The target was a DUF4469 domain-containing protein from Bacteroidia.

Target sequence: MAISQNPLTGKMSGTVGNFVTSTHRGQNIVRSKAFNPKDANSEAQQKHRNLFRMLSEEYVSLASVVKNGFPARPRVQTPYNAFMAINIPNAVDKSGSVPVIDYSKMVISKGSLVRVNLLGAELSVEGVTIRYQPQSHIPGASEDDEVVAVLKTQEGAVYVASKLRGSAEADEFLIAFPDASAERVLYAYLLVLSADRNSVSQSVYVSVT

Starting antibody Fv, with its heavy chain (HC) and light chain (LC) each numbered sequentially: VH: QVQLQESGPGLVAPSQSLSITCTVSGFSLTDNSVNWVRQPPGKGLEWLGMIDDEGETVYNSALKSRLSISKDNSKSQVFLKMNSLHTDDTARYYCARQGFKGFDYWGQGTTVTVSS VL: DIVLTQSPASLSASVGETVTITCRASGNVENLFAWYQQKQGKSPQLLVYYANMLEDGVPSRFSGSGSGTQYSLKINSLQPDDFGSYYCQHSYMTITFGGGTKLEIK

All structures and binding changes described here were computational predictions, not laboratory observations.

The first mutant carried HC E56W, replacing a CDR-H2 glutamate that lay against target R75. It was expected to be a weaker binder than the starting design. The tryptophan still touched R75, but the antibody shifted, separating HC F100 from target Y59 and LC M53 from target R53. A bulky, neutral ring may have suited the arginine less well than a flexible acid.

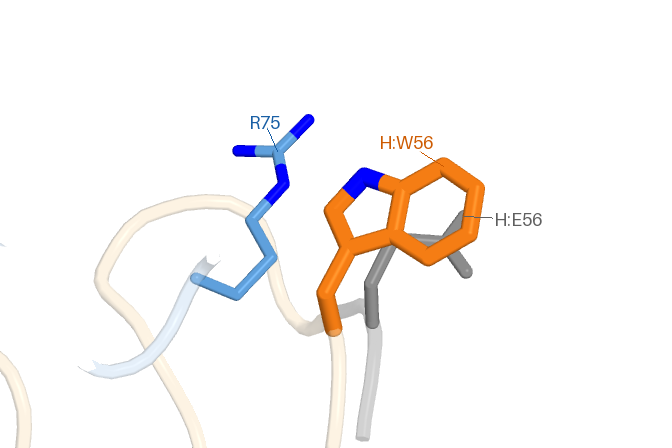
HC E56W beside target R75, with the old side chain gray, the new one orange and the target blue. Only one of the repeated predictions is pictured each time, with dashes for its possible hydrogen bonds; some don't hold up in repeat predictions, and the text doesn't count them.

LC Y50I replaced a CDR-L2 tyrosine that rested on target F52, M84 and I88. This substitution was expected to enhance affinity, and the mutant became the working design. Isoleucine kept only the M84 contact, while a shift brought LC L32 onto target A85 and took HC F100 off target Y59. The smaller hydrophobic side chain perhaps let neighboring residues settle better against the helical surface.

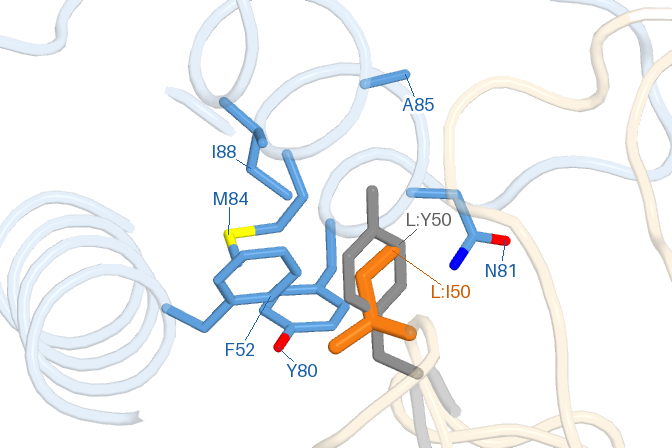
LC Y50I among target F52, Y80, N81, M84, A85 and I88.

Next, LC I50Y restored the tyrosine in place of the isoleucine on target M84, while LC T94E changed a CDR-L3 residue that grazed target V76. Together they were expected to reduce affinity. The tyrosine reached target F52, Y80, M84 and I88, and HC F100 touched target Y59 and V60, but LC L32 lost target A85. The glutamate remained peripheral. Although its effect could not be separated, the result again suggested that more contacts need not mean a better fit.

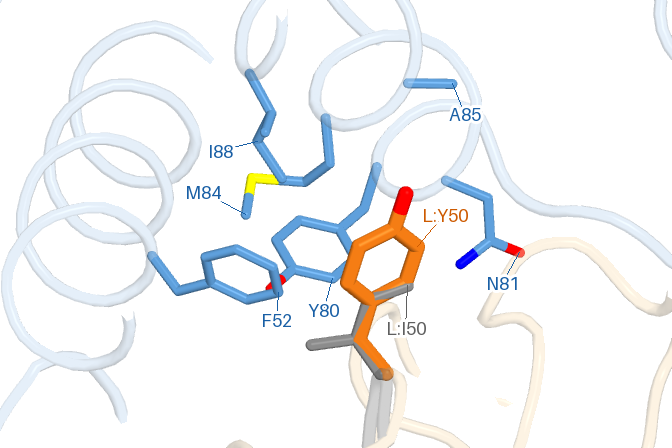
LC I50Y among target F52, Y80, N81, M84, A85 and I88.

LC L32F and LC N52F introduced two aromatic rings, where the CDR-L1 leucine had touched target Q77, N81 and A85 and the CDR-L2 asparagine had touched target F52. The mutant was expected to be a much weaker binder. Both rings kept the same partners in a shifted pose, so the contacts did not explain the loss. Crowding at either site was one possibility.

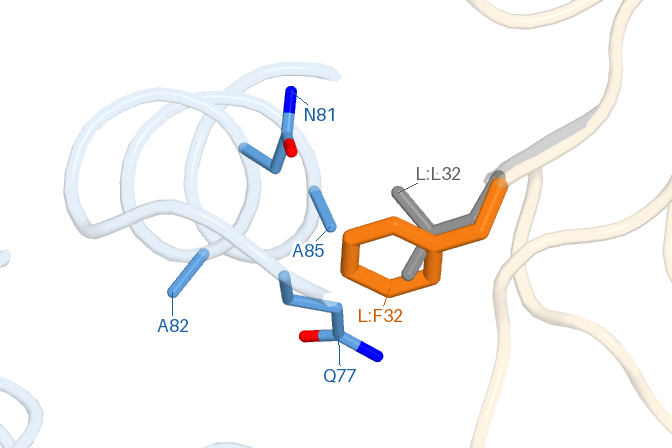
LC L32F near target Q77, N81, A82 and A85.

HC E54S removed a CDR-H2 salt bridge to target R75, and LC N52M replaced the asparagine beside target F52. Enhanced affinity was expected, so both substitutions entered the working design. The serine only brushed R75, whereas the methionine extended across target H48, R49 and F52. Its flexible, nonpolar chain plausibly covered more of the helix, and R75 still had other acids nearby, but neither substitution was tested alone.

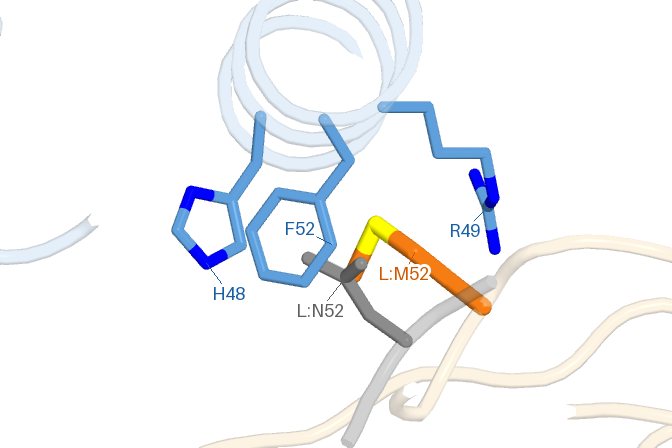
LC N52M with target H48, R49 and F52.

HC M50E put a charge where methionine had nestled against target R75 and V76. It was paired with HC F100V, at a CDR-H3 residue whose ring lay on target Y80 and whose backbone hydrogen-bonded to target T78. This combination was expected to reduce affinity sharply. No reliable binding arrangement emerged, leaving the new contacts unknown. Burying a carboxylate beside V76 could have been costly, though the valine might also have contributed.

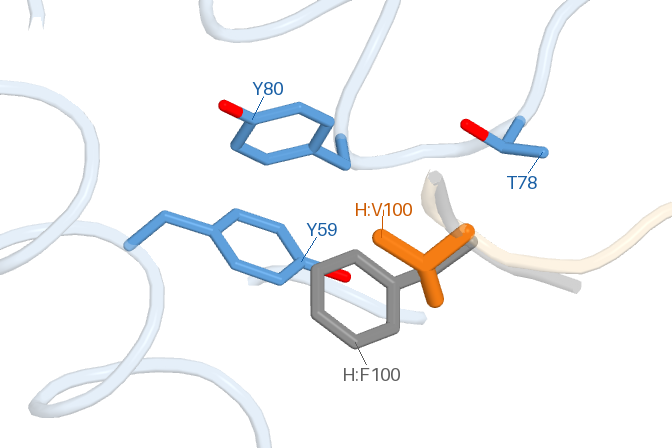
HC F100V near target Y59, T78 and Y80, overlaid on the earlier pose.

HC F100H exchanged that same ring on target Y80 for a smaller, more polar one. Affinity was expected to stay about the same, and the working design kept its phenylalanine. Histidine preserved the Y80 contact and the backbone bond to target T78, adding another to target N81. The site apparently tolerated polarity without rewarding it.

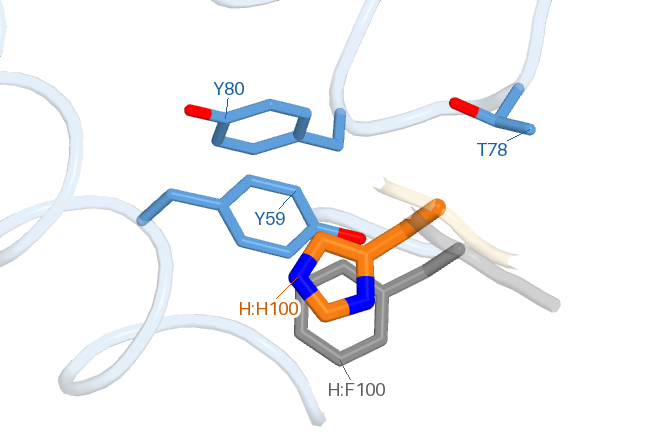
HC F100H near target Y59, T78 and Y80.

Another mutant combined HC D52I, at an aspartate salt-bridged to target R75, with HC F100G, which removed the ring from target Y80. It was expected to bind comparably and was set aside. Isoleucine hardly reached R75, but in the shifted pose HC E56 formed a salt bridge instead, possibly compensating. Glycine kept the hydrogen bond to target T78, which required no side chain.

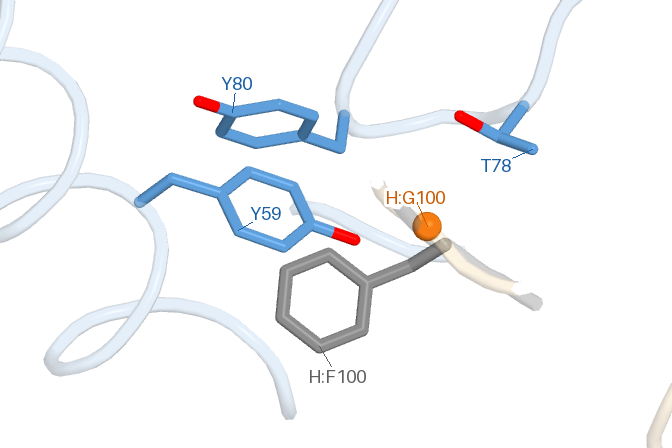
HC F100G near target Y59, T78 and Y80.

HC F100Y added a hydroxyl to the ring on target Y80, and LC N31Y enlarged a CDR-L1 residue touching target F52. The mutant was expected to be a stronger binder and became the working design. The pose shifted, with HC Y100 retaining its contacts to target T78 and Y80, and LC Y31 spanning target F52 and I88. A broad ring seemed well suited to that hydrophobic pair, although the gain could not be assigned to one substitution.

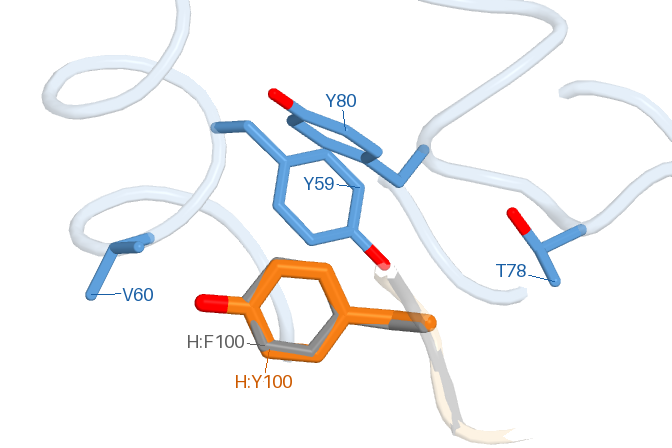
HC F100Y near target Y59, V60, T78 and Y80.

LC Y31G then stripped away the side chain lying across target F52 and I88. A reduction in affinity was expected. Glycine made no lasting target contact, and as the antibody moved, the backbone of framework residue LC G64 lost a hydrogen bond to target R49. This single substitution supported a real contribution from the tyrosine in the model.

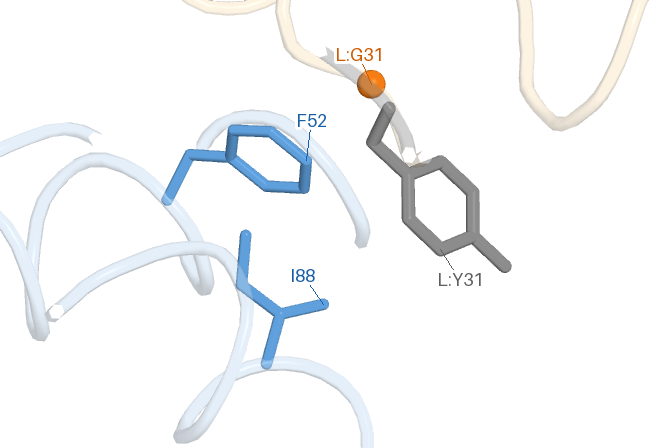
LC Y31G beside target F52 and I88.

LC Y31K offered target F52 and I88 a long, positively charged side chain in place of the ring. It was expected to be a far weaker binder. Lysine touched only F52, and the shifted antibody lost both the LC L32 contact with target A85 and the LC G64 bond to target R49. A charge on this hydrophobic patch appeared more damaging than an empty space.

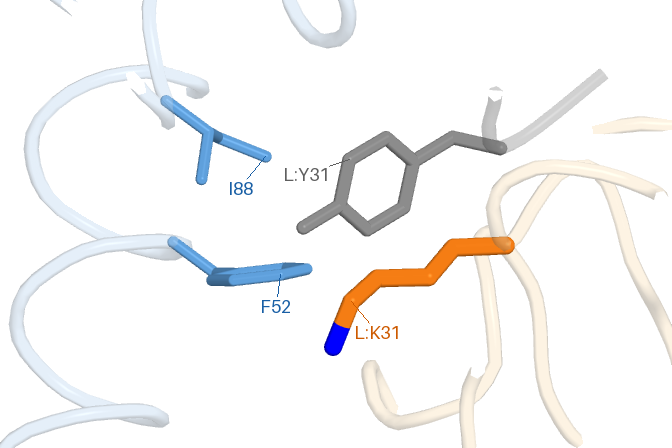
LC Y31K beside target F52 and I88.

HC V58N replaced a CDR-H2 valine touching target R75 and V76, while HC Q98L replaced a CDR-H3 glutamine that touched target T78 and hydrogen-bonded to the V76 backbone. Little change in affinity was expected, and neither was retained. Asparagine barely reached V76, leucine kept only the T78 contact, and HC E56 moved off R75. A new backbone hydrogen bond from LC S91 to target Q77 may have offset these losses.

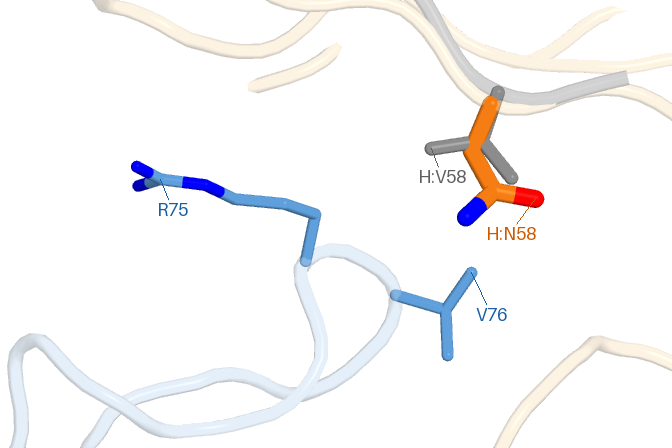
HC V58N near target R75 and V76.

HC Q98L, at the glutamine bonded to target V76, was also tried with LC Y31F, which removed the hydroxyl from the ring on target F52 and I88. This mutant was expected to bind about as well as the working design, which stayed unchanged. Leucine again touched target T78 without the hydrogen bond, and phenylalanine held both F52 and I88. The ring at LC 31 therefore seemed to matter more than its hydroxyl.

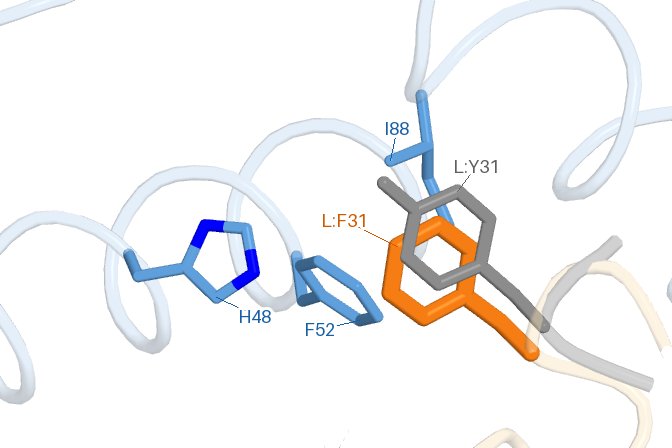
LC Y31F near target H48, F52 and I88.

HC M50F enlarged the residue against target R75 and V76, and LC L32Q made the residue against target Q77, N81 and A85 polar. The pair was expected to reduce affinity severely. The model could not place this antibody with confidence. A rigid ring might have crowded V76, or glutamine might have fitted poorly against A85, but the two effects could not be distinguished.

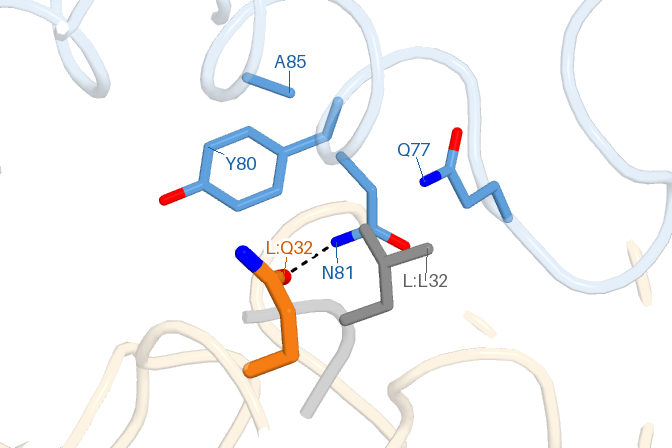
LC L32Q near target Q77, Y80, N81 and A85.

In CDR-L3, LC S91G removed a side chain that skimmed target V76, Q77 and N81, and LC Y92H altered a residue whose backbone hydrogen-bonded to Q77. Affinity was expected to be essentially unchanged, and the mutant was not kept. Glycine still skimmed V76 and Q77, and histidine preserved the bond. Reliance on the backbone probably explained the tolerance.

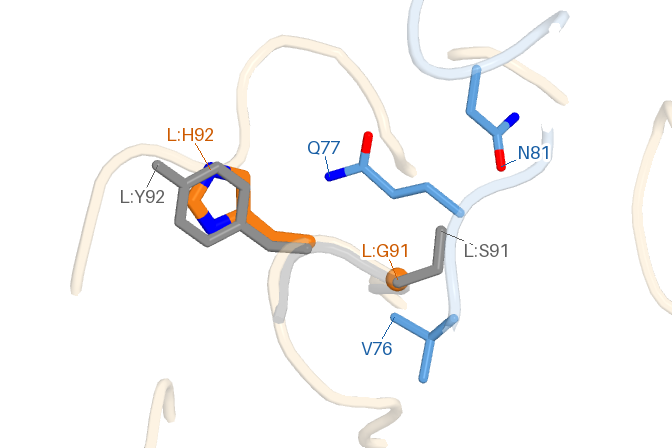
LC Y92H and LC S91G near target V76, Q77 and N81.

HC Y100S and the framework substitution LC Y49Q replaced two rings that both lay on target Y80. The result was expected to be a weaker binder. Serine kept the backbone bond to target T78 but lost Y80, glutamine only grazed Y80, and LC G64 lost its bond to target R49. Since glycine at HC 100 had been tolerated in an earlier mutant with LC Y49 intact, Y80 may have needed at least one aromatic partner.

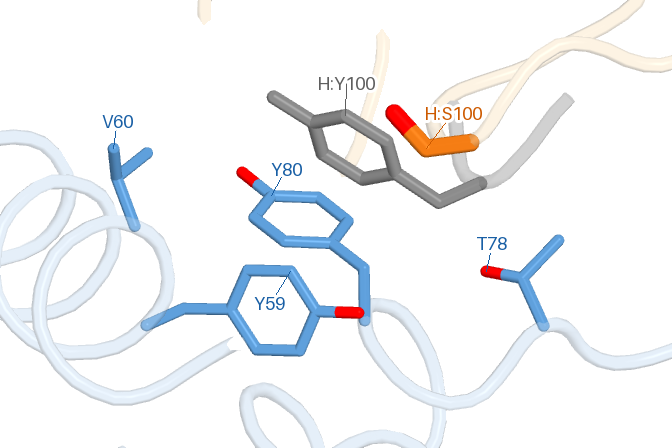
HC Y100S near target Y59, V60, T78 and Y80.

HC D52E lengthened the acid salt-bridged to target R75. No appreciable change in affinity was expected, so aspartate stayed. Glutamate maintained the bridge and also lay against the arginine, while HC V58 slipped off target V76. Either acid seemed able to serve this loop.

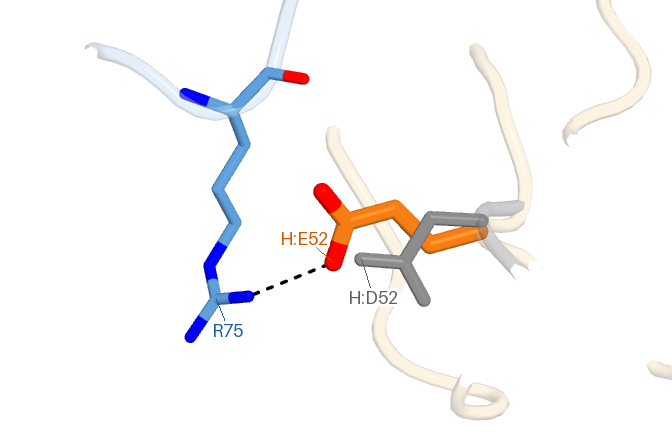
HC D52E with target R75.

The best design overall carried HC E54S and F100Y with LC N31Y, Y50I and N52M. It had a confidently modelled interface and was expected to be a much stronger binder than the starting antibody.

Final sequence: VH: QVQLQESGPGLVAPSQSLSITCTVSGFSLTDNSVNWVRQPPGKGLEWLGMIDDSGETVYNSALKSRLSISKDNSKSQVFLKMNSLHTDDTARYYCARQGYKGFDYWGQGTTVTVSS VL: DIVLTQSPASLSASVGETVTITCRASGNVEYLFAWYQQKQGKSPQLLVYIAMMLEDGVPSRFSGSGSGTQYSLKINSLQPDDFGSYYCQHSYMTITFGGGTKLEIK

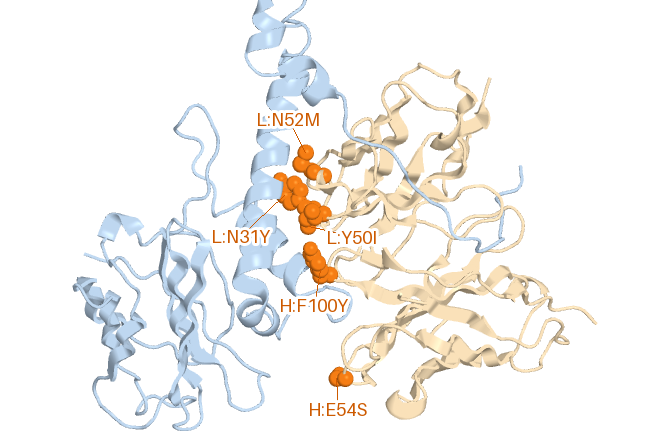
The final complex, with the target pale blue, the antibody pale orange and the changed side chains as orange spheres.

On the target's helices, the predictions favored an aromatic ring at LC 31 across F52 and I88, a compact hydrophobic residue at LC 50 against Y80 and M84, and methionine at LC 52 along H48, R49 and F52. They also favored keeping LC L32 against target Q77, N81 and A85, and aromatic cover for target Y80 from LC 49 and HC 100. On the target's loop, the favored design surrounded V76 with HC W47, M50 and V58 and LC I95, and kept an acid near R75, though no particular salt bridge appeared essential. Backbone hydrogen bonds from HC 100 to target T78 and from LC 92 to target Q77 survived side-chain changes. The predictions disfavored glycine and especially lysine at LC 31, tryptophan at HC 56 and tyrosine at LC 50. Changes at HC M50 and LC L32 also warranted caution, since every mutant involving either fared much worse, albeit always with a second substitution.